# Fitting a nanobody to a Pseudomonadota oxidoreductase

An arginine sits at the end of a helix in this Pseudomonadota oxidoreductase, at a site formed by that helix, nearby loops and a proline-rich tail.

Target: MERQVCVVTGSSSGIGAATARLFASRGWNVVVNYSREAAPAEAVAAECRALGAEVLVVKANVAEDADCRALAAAVDAKWGRCDVLVNNAGTTKFVHVRNFDGLDAADFQRIYGVNVVGAFQMVRAFTPLLKKHPGSGVVNISSIAAATGLGSCLAYAASKGALNTLTMSLARALGPEVRVNAIAPGLVETPWLQNGMGAEKYAAGVEAYKVRSALADIILPEDIATTAWYLGVDARKTTGEVLLVDAGTKVPPP

Starting nanobody: EVQLVESGGGLVQAGGSLRLSCAASGFTFSESVVGWYRQAPGKQRVVVASILSGESARYSNSVKGRFTISRDNAKNTVYLQMNSLKPEDTAVYYCAKPYDDNIVSYFLENYYWGQGTQVTVSS

Computed backbone of the complex, before any changes:
Amino acid sequence: MERQVCVVTGSSSGIGAATARLFASRGWNVVVNYSREAAPAEAVAAECRALGAEVLVVKANVAEDADCRALAAAVDAKWGRCDVLVNNAGTTKFVHVRNFDGLDAADFQRIYGVNVVGAFQMVRAFTPLLKKHPGSGVVNISSIAAATGLGSCLAYAASKGALNTLTMSLARALGPEVRVNAIAPGLVETPWLQNGMGAEKYAAGVEAYKVRSALADIILPEDIATTAWYLGVDARKTTGEVLLVDAGTKVPPP
Amino acid sequence: EVQLVESGGGLVQAGGSLRLSCAASGFTFSESVVGWYRQAPGKQRVVVASILSGESARYSNSVKGRFTISRDNAKNTVYLQMNSLKPEDTAVYYCAKPYDDNIVSYFLENYYWGQGTQVTVSS
Repeated sequence: MERQVCVVTGSSSGIGAATARLFASRGWNVVVNYSREAAPAEAVAAECRALGAEVLVVKANVAEDADCRALAAAVDAKWGRCDVLVNNAGTTKFVHVRNFDGLDAADFQRIYGVNVVGAFQMVRAFTPLLKKHPGSGVVNISSIAAATGLGSCLAYAASKGALNTLTMSLARALGPEVRVNAIAPGLVETPWLQNGMGAEKYAAGVEAYKVRSALADIILPEDIATTAWYLGVDARKTTGEVLLVDAGTKVPPP
Repeated sequence: EVQLVESGGGLVQAGGSLRLSCAASGFTFSESVVGWYRQAPGKQRVVVASILSGESARYSNSVKGRFTISRDNAKNTVYLQMNSLKPEDTAVYYCAKPYDDNIVSYFLENYYWGQGTQVTVSS
């Protein structure tokens, strides 16, 4: 049997890297994508190859339609298939929700361009490959910020709300051939959050999350990776769904 | 208007005890999540303990076994019993609640804060 193929955008670190490694460890070939720095992406690719995968490492900015189309062409040329697409590439700005002057229209446009338009452009470019085999899946990495309105900034939260709506629309448009779902993570342990918040604020936020969440814990990138596998591969009857992975923050305690 | 007013701070020798009180008003106290936080000199505010509406209590690792959080819904008051105090417990102690009791925010700016009470533990 030919190896199945998973494409993971923004997979040089964090959730994306964990997802690429998981699919590689389960006998899949993977695309590792980066937009800026090749070295972290090549390190992830080396890990995936050590797990037995063939790997394409591709520089692409998902906000650029030509980059999305070139990436799909490269996957088509290499393997002629894409069985799971994980839209994980994302961007933000760390601005308190009450600091209106900290955000401008260009911030909204930039964040929307990556988090929403980028996901759409990847799905459009990959639709021919996704439709080639039954049971193909798209998994969009959203956020609990979409539901709470609280996140790294207002523009980010709005973008993840839009991504949830896009998930439903794409599920309608691509059924029955392709399923489309999203994951809404809570607080995930990633360098992205640590760098964006600063070490002291991040540590304080982690402790506040642990004392409030029903599971008394935060989320690891690996927890999201296993959920991406479930939605992309195992969940044959799930489409148009947004699955919360937040260690139990939405369930009121007794 | 949400108000949280702390009291009971002071100077105490290492090994001693203090009891802090937080008088709450302006919201349905019995349905709320309220916690104690502390800020040592030059540091960020960090959680000490949180008590849920059903009286489940959670503690930071640094205070487990030494501190006890409790609530009295009849008096709209949250308490922090601090035993076996150490010099590193020296801080301003704040009572706080999240803007929405059903949302866990790791951005502490999204909380209502009291004015704080000073606890100083001498060696």

Numbering runs sequentially along each chain, without an antibody scheme. The arginine is target R212, initially touched by the binder's CDR1 and CDR3 loops. All structures and outcomes here are computed, and none is confirmed by experiment. Each variant is compared with its parent, the best design so far, which is replaced only by an improvement.

## 1. S50W/R58W

Is predicted binding preserved, improved, or reduced following S50W/R58W?

Prediction: Greatly reduced. In the parent, both CDR2 residues lie against target V211, and R58 hydrogen-bonds to the target backbone at K210, S213 and A214. The variant cannot be placed reliably. Crowding or lost hydrogen bonds could be responsible.

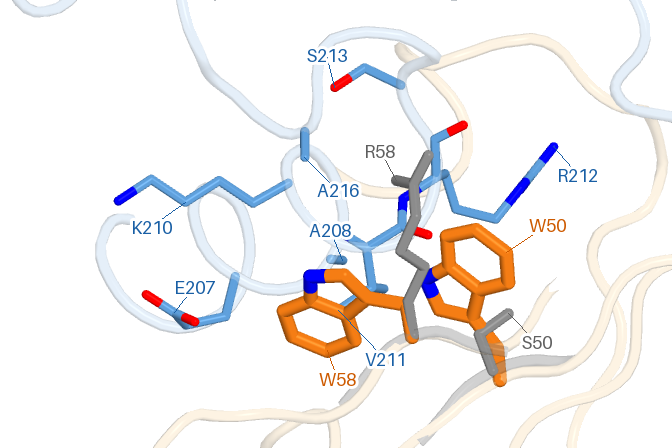
S50W/R58W overlaid on the parent's pose near K210, V211 and S213, with old side chains gray, new ones orange and target residues blue. The close-ups each come from a single predicted structure, whose polar contacts are dashed; the text follows the consensus of the predictions, so the two can differ.

## 2. S105D/E109Y

Does S105D/E109Y improve modelled binding?

Prediction: Yes. In CDR3, D105 rests on target L150, which serine only grazed. Position 109 keeps its contact with target H96 and trades a salt bridge to K201 for packing on V97 and a backbone hydrogen bond to R98. Binder N110 also gains a bond to R98. Either mutation could drive the gain, and both enter the parent.

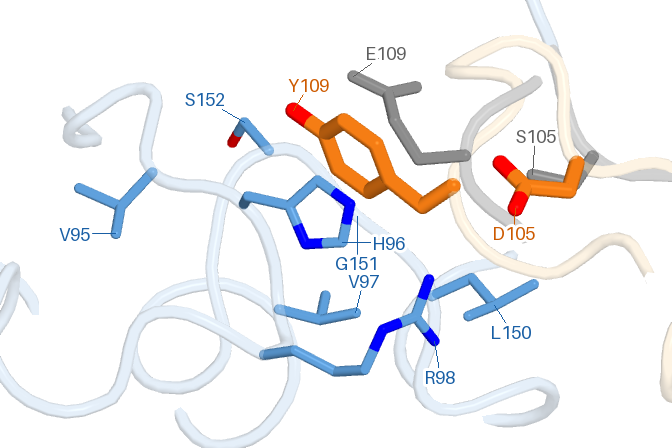
S105D/E109Y with target H96, V97, R98 and L150.

## 3. Y106A

Would Y106A be expected to bind better or worse than the parent?

Prediction: Worse. The CDR3 tyrosine spans target L187, G205 and Y209, whereas alanine reaches only G205. This largely nonpolar patch seems to need a big side chain.

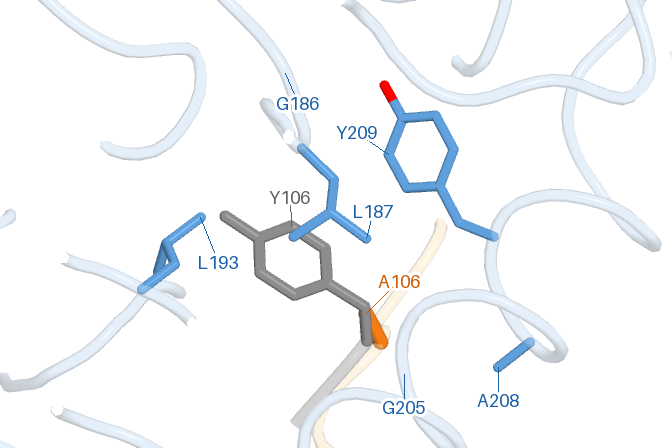
Y106A with target L187, G205 and Y209.

## 4. P98L/Y106D

What happens to computed binding when the nanobody carries P98L/Y106D?

Prediction: It probably deteriorates sharply. The parent's CDR3 P98 brushes target R212, and Y106 covers the L187 patch. No dependable complex emerges for the variant. Aspartate may suit that patch poorly, and removing proline may reshape the loop, but the effects cannot be separated.

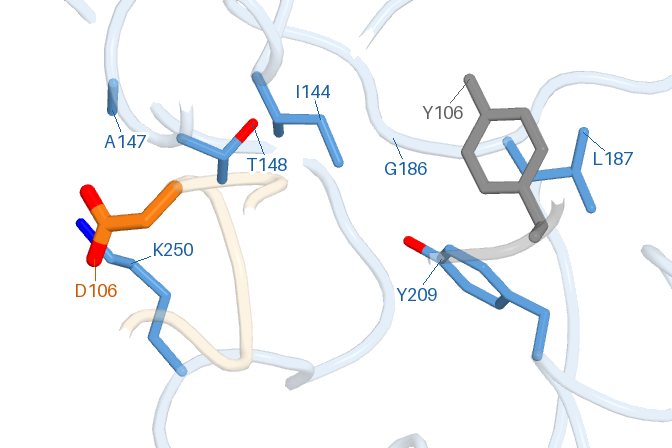
Y106D overlaid on the parent's pose near target I144, L187 and Y209.

## 5. Y106W

Is modelled binding preserved, improved, or reduced following Y106W?

Prediction: Preserved. Tryptophan keeps the tyrosine's contacts and adds target I144, while binder F107 loses target S152. Either large aromatic ring apparently serves, and the parent keeps Y106.

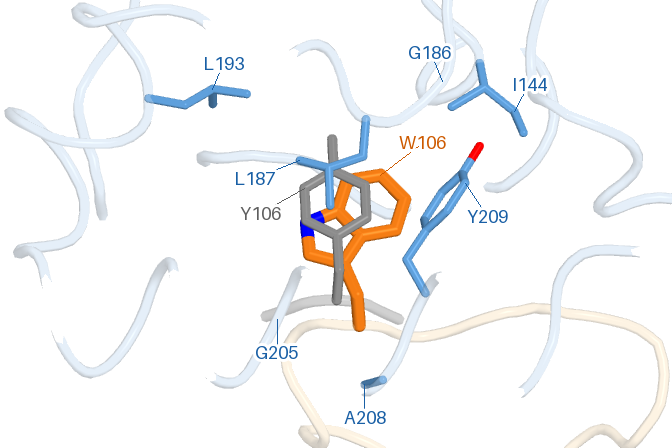
Y106W with target I144, L187, G205 and Y209.

## 6. Y109R

Does Y109R improve predicted binding?

Prediction: No, it makes binding far worse. The parent's tyrosine lies on target H96 and V97, and with arginine the nanobody has no trustworthy placement. Losing the ring while bringing a positive charge near target R98 is a plausible cause.

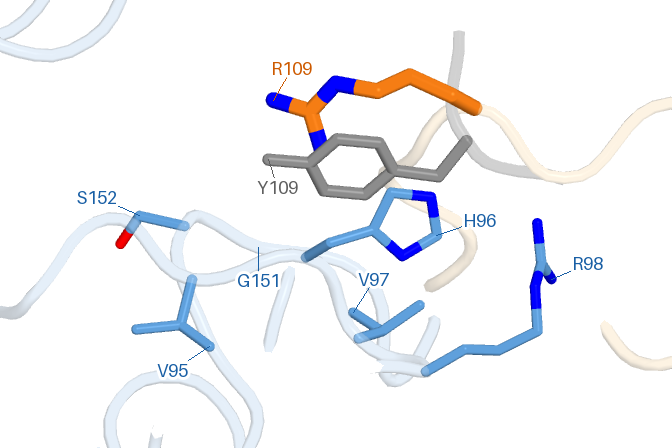
Y109R overlaid on the parent's pose near target H96, V97 and R98.

## 7. V104D

Would V104D be expected to bind better or worse than the parent?

Prediction: Far worse. This CDR3 valine nestles among target Y209, R212 and T249, and the variant finds no convincing pose. Despite the nearby arginine, burying a carboxylate here probably costs too much in lost hydration.

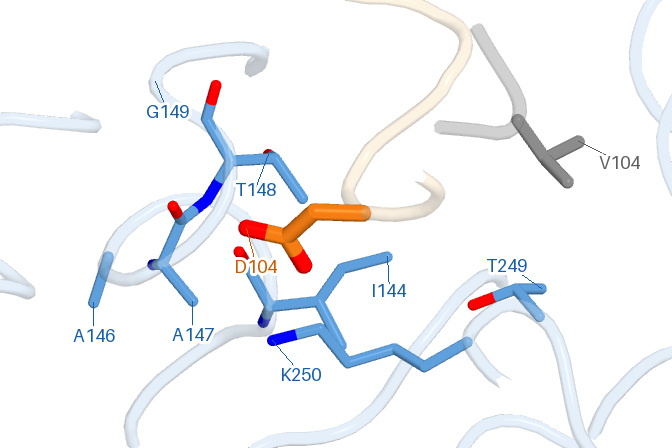
V104D overlaid on the parent's pose near target T148, T249 and K250.

## 8. I103T/N110L

What happens to modelled binding when CDR3 carries I103T/N110L?

Prediction: It probably falls steeply. In the parent, I103 touches target T148 and L150 and bonds through its backbone to R212, while N110 hydrogen-bonds to target R98. The variant's position is uncertain. Threonine offers less nonpolar surface and leucine's side chain cannot hydrogen-bond, so either could contribute.

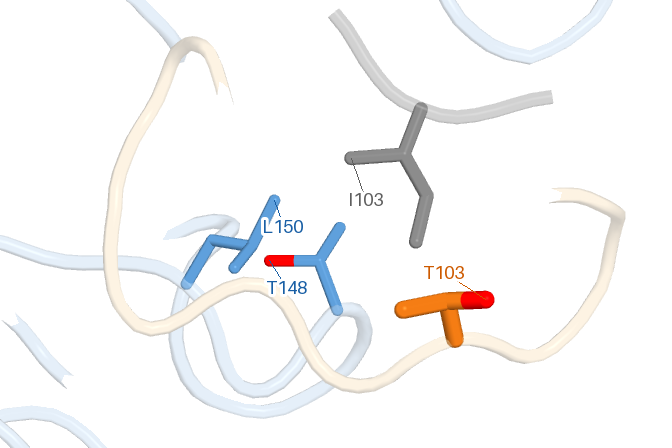
I103T overlaid on the parent's pose near target T148 and L150.

## 9. Y109F

Is computed binding preserved, improved, or reduced following Y109F?

Prediction: Reduced. Phenylalanine retains the packing against target H96 and V97 and the backbone bond to R98. The tyrosine hydroxyl appears to matter, though the contacts do not show why.

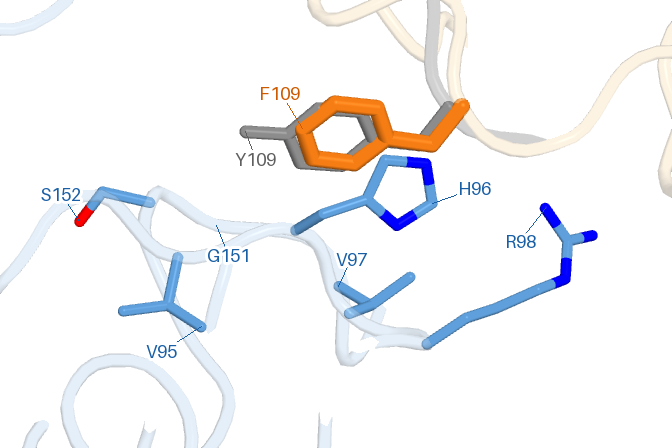
Y109F with target H96, V97 and R98.

## 10. V33A

Does V33A improve predicted binding?

Prediction: No, it weakens binding. The CDR1 valine leans on target R212, while alanine makes no lasting contact, presumably because it is too short. A new hydrogen bond from binder Y111 to R212 does not make up the loss.

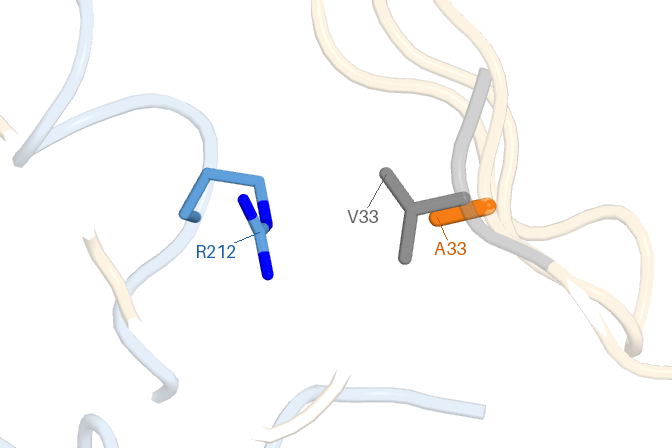
V33A with target R212.

## 11. L52V/S56T

Would L52V/S56T be expected to bind better or worse than the parent?

Prediction: Neither; about the same. Both CDR2 positions face the target's tail. Valine keeps target P253 but loses P252. Threonine gains P253 and keeps a hydrogen bond to the P254 backbone, though the bond between the two backbones disappears. These shifts may cancel, and neither mutation is kept.

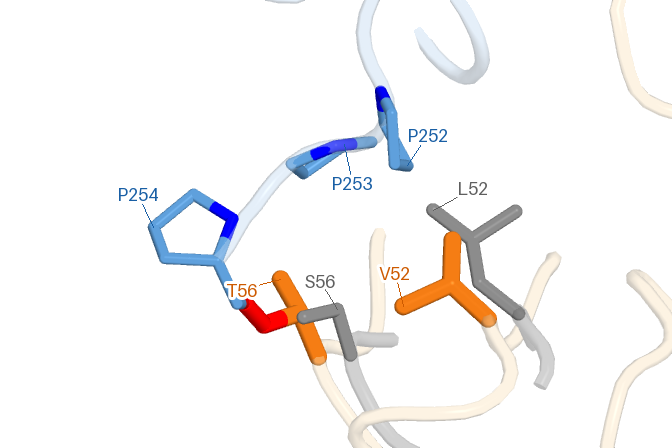
L52V/S56T with target P252, P253 and P254.

## 12. L52F

What happens to computed binding when the nanobody carries L52F?

Prediction: It probably improves. Phenylalanine keeps leucine's contacts with target P252 and P253 and also reaches R212. Aromatic faces pair well with proline and arginine, which may explain the gain. Binder R58 and Y111 add hydrogen bonds to target A214 and R212, respectively. F52 joins the parent.

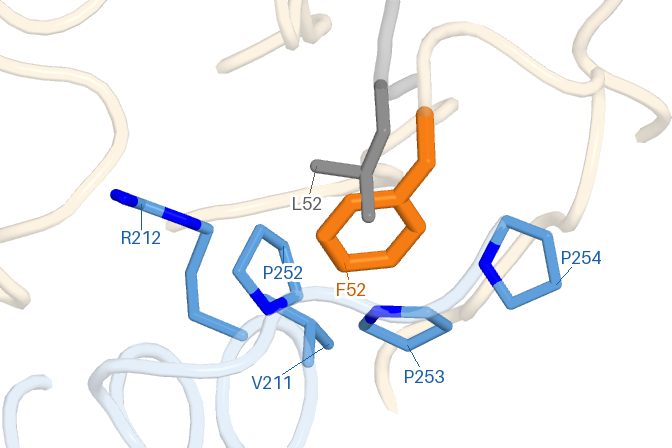
L52F with target R212, P252 and P253.

## 13. V33S

Is predicted binding preserved, improved, or reduced following V33S?

Prediction: Improved. Serine replaces valine's packing against target R212 with a hydrogen bond. Binder D101 gains a salt bridge to that arginine, while I103 and Y111 lose their bonds to it. The hydroxyl plausibly supplies what alanine lacked, although alanine was tried before F52 was present. S33 is carried forward.

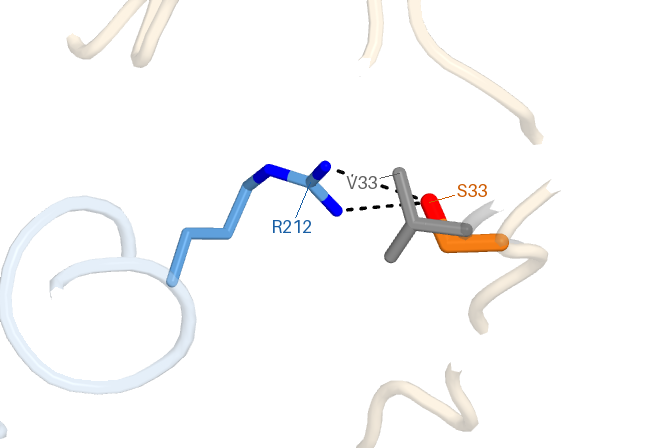
V33S with target R212.

## 14. Y99D/I103L

Does Y99D/I103L improve modelled binding?

Prediction: No, it makes binding much worse. In this parent's CDR3, Y99 only skims target R98, and aspartate holds no steady contact. Leucine touches target T148 and L150 as isoleucine did. These small differences neither explain the large drop nor single out one mutation.

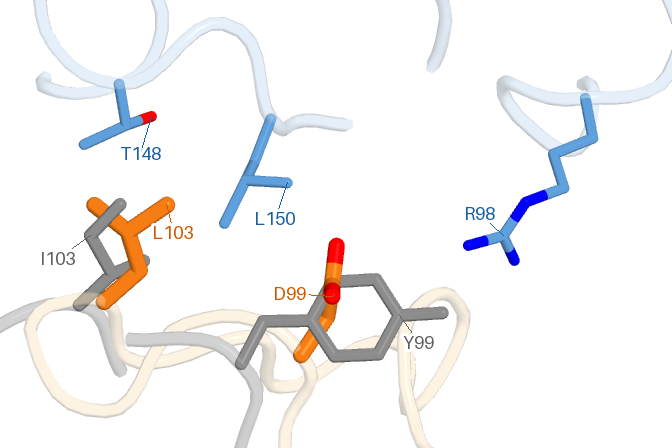
Y99D/I103L with target R98, T148 and L150.

## 15. E55M

Would E55M be expected to bind better or worse than the parent?

Prediction: About the same. Either side chain at this CDR2 position only grazes target P254, suggesting a peripheral role. Binder Y99 gains a hydrogen bond to target R98 without evident benefit, and E55 stays.

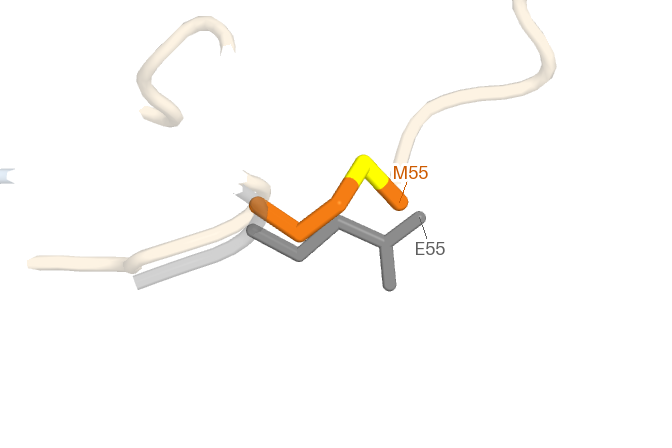
E55M, with no target residue close enough to be drawn.

## The resulting design

The best design is the parent formed in variant 13. It carries V33S/L52F/S105D/E109Y and is predicted to bind far better than the start, with a confidently modelled interface.

Final nanobody: EVQLVESGGGLVQAGGSLRLSCAASGFTFSESSVGWYRQAPGKQRVVVASIFSGESARYSNSVKGRFTISRDNAKNTVYLQMNSLKPEDTAVYYCAKPYDDNIVDYFLYNYYWGQGTQVTVSS

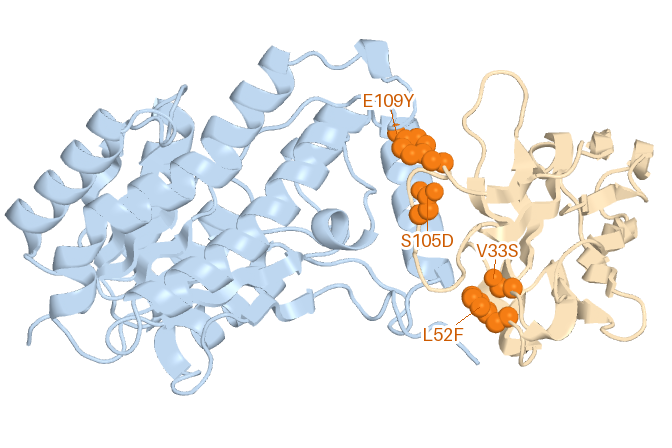
The final complex, with the target pale blue, the binder pale orange and the V33S/L52F/S105D/E109Y side chains as orange spheres.

## What this target wants from a binder

The predictions favor surrounding target R212 with a hydroxyl at binder position 33, an aromatic ring at 52 that also meets the proline tail, and nonpolar valine at 104. Binder D101 adds a salt bridge, while R58 bonds to the neighboring target backbone.

Elsewhere in CDR3, they favor a large aromatic at 106 against target L187 and Y209, and tyrosine over phenylalanine or arginine at 109 against target H96 and V97. Binder I103 and D105 cover target L150, and N110 bonds to target R98, though none of these three was varied alone.

The predictions argue against aspartate at 104 and alanine at 33 or 106. They also disfavor S50W/R58W, P98L/Y106D, I103T/N110L and Y99D/I103L, each judged only as a pair.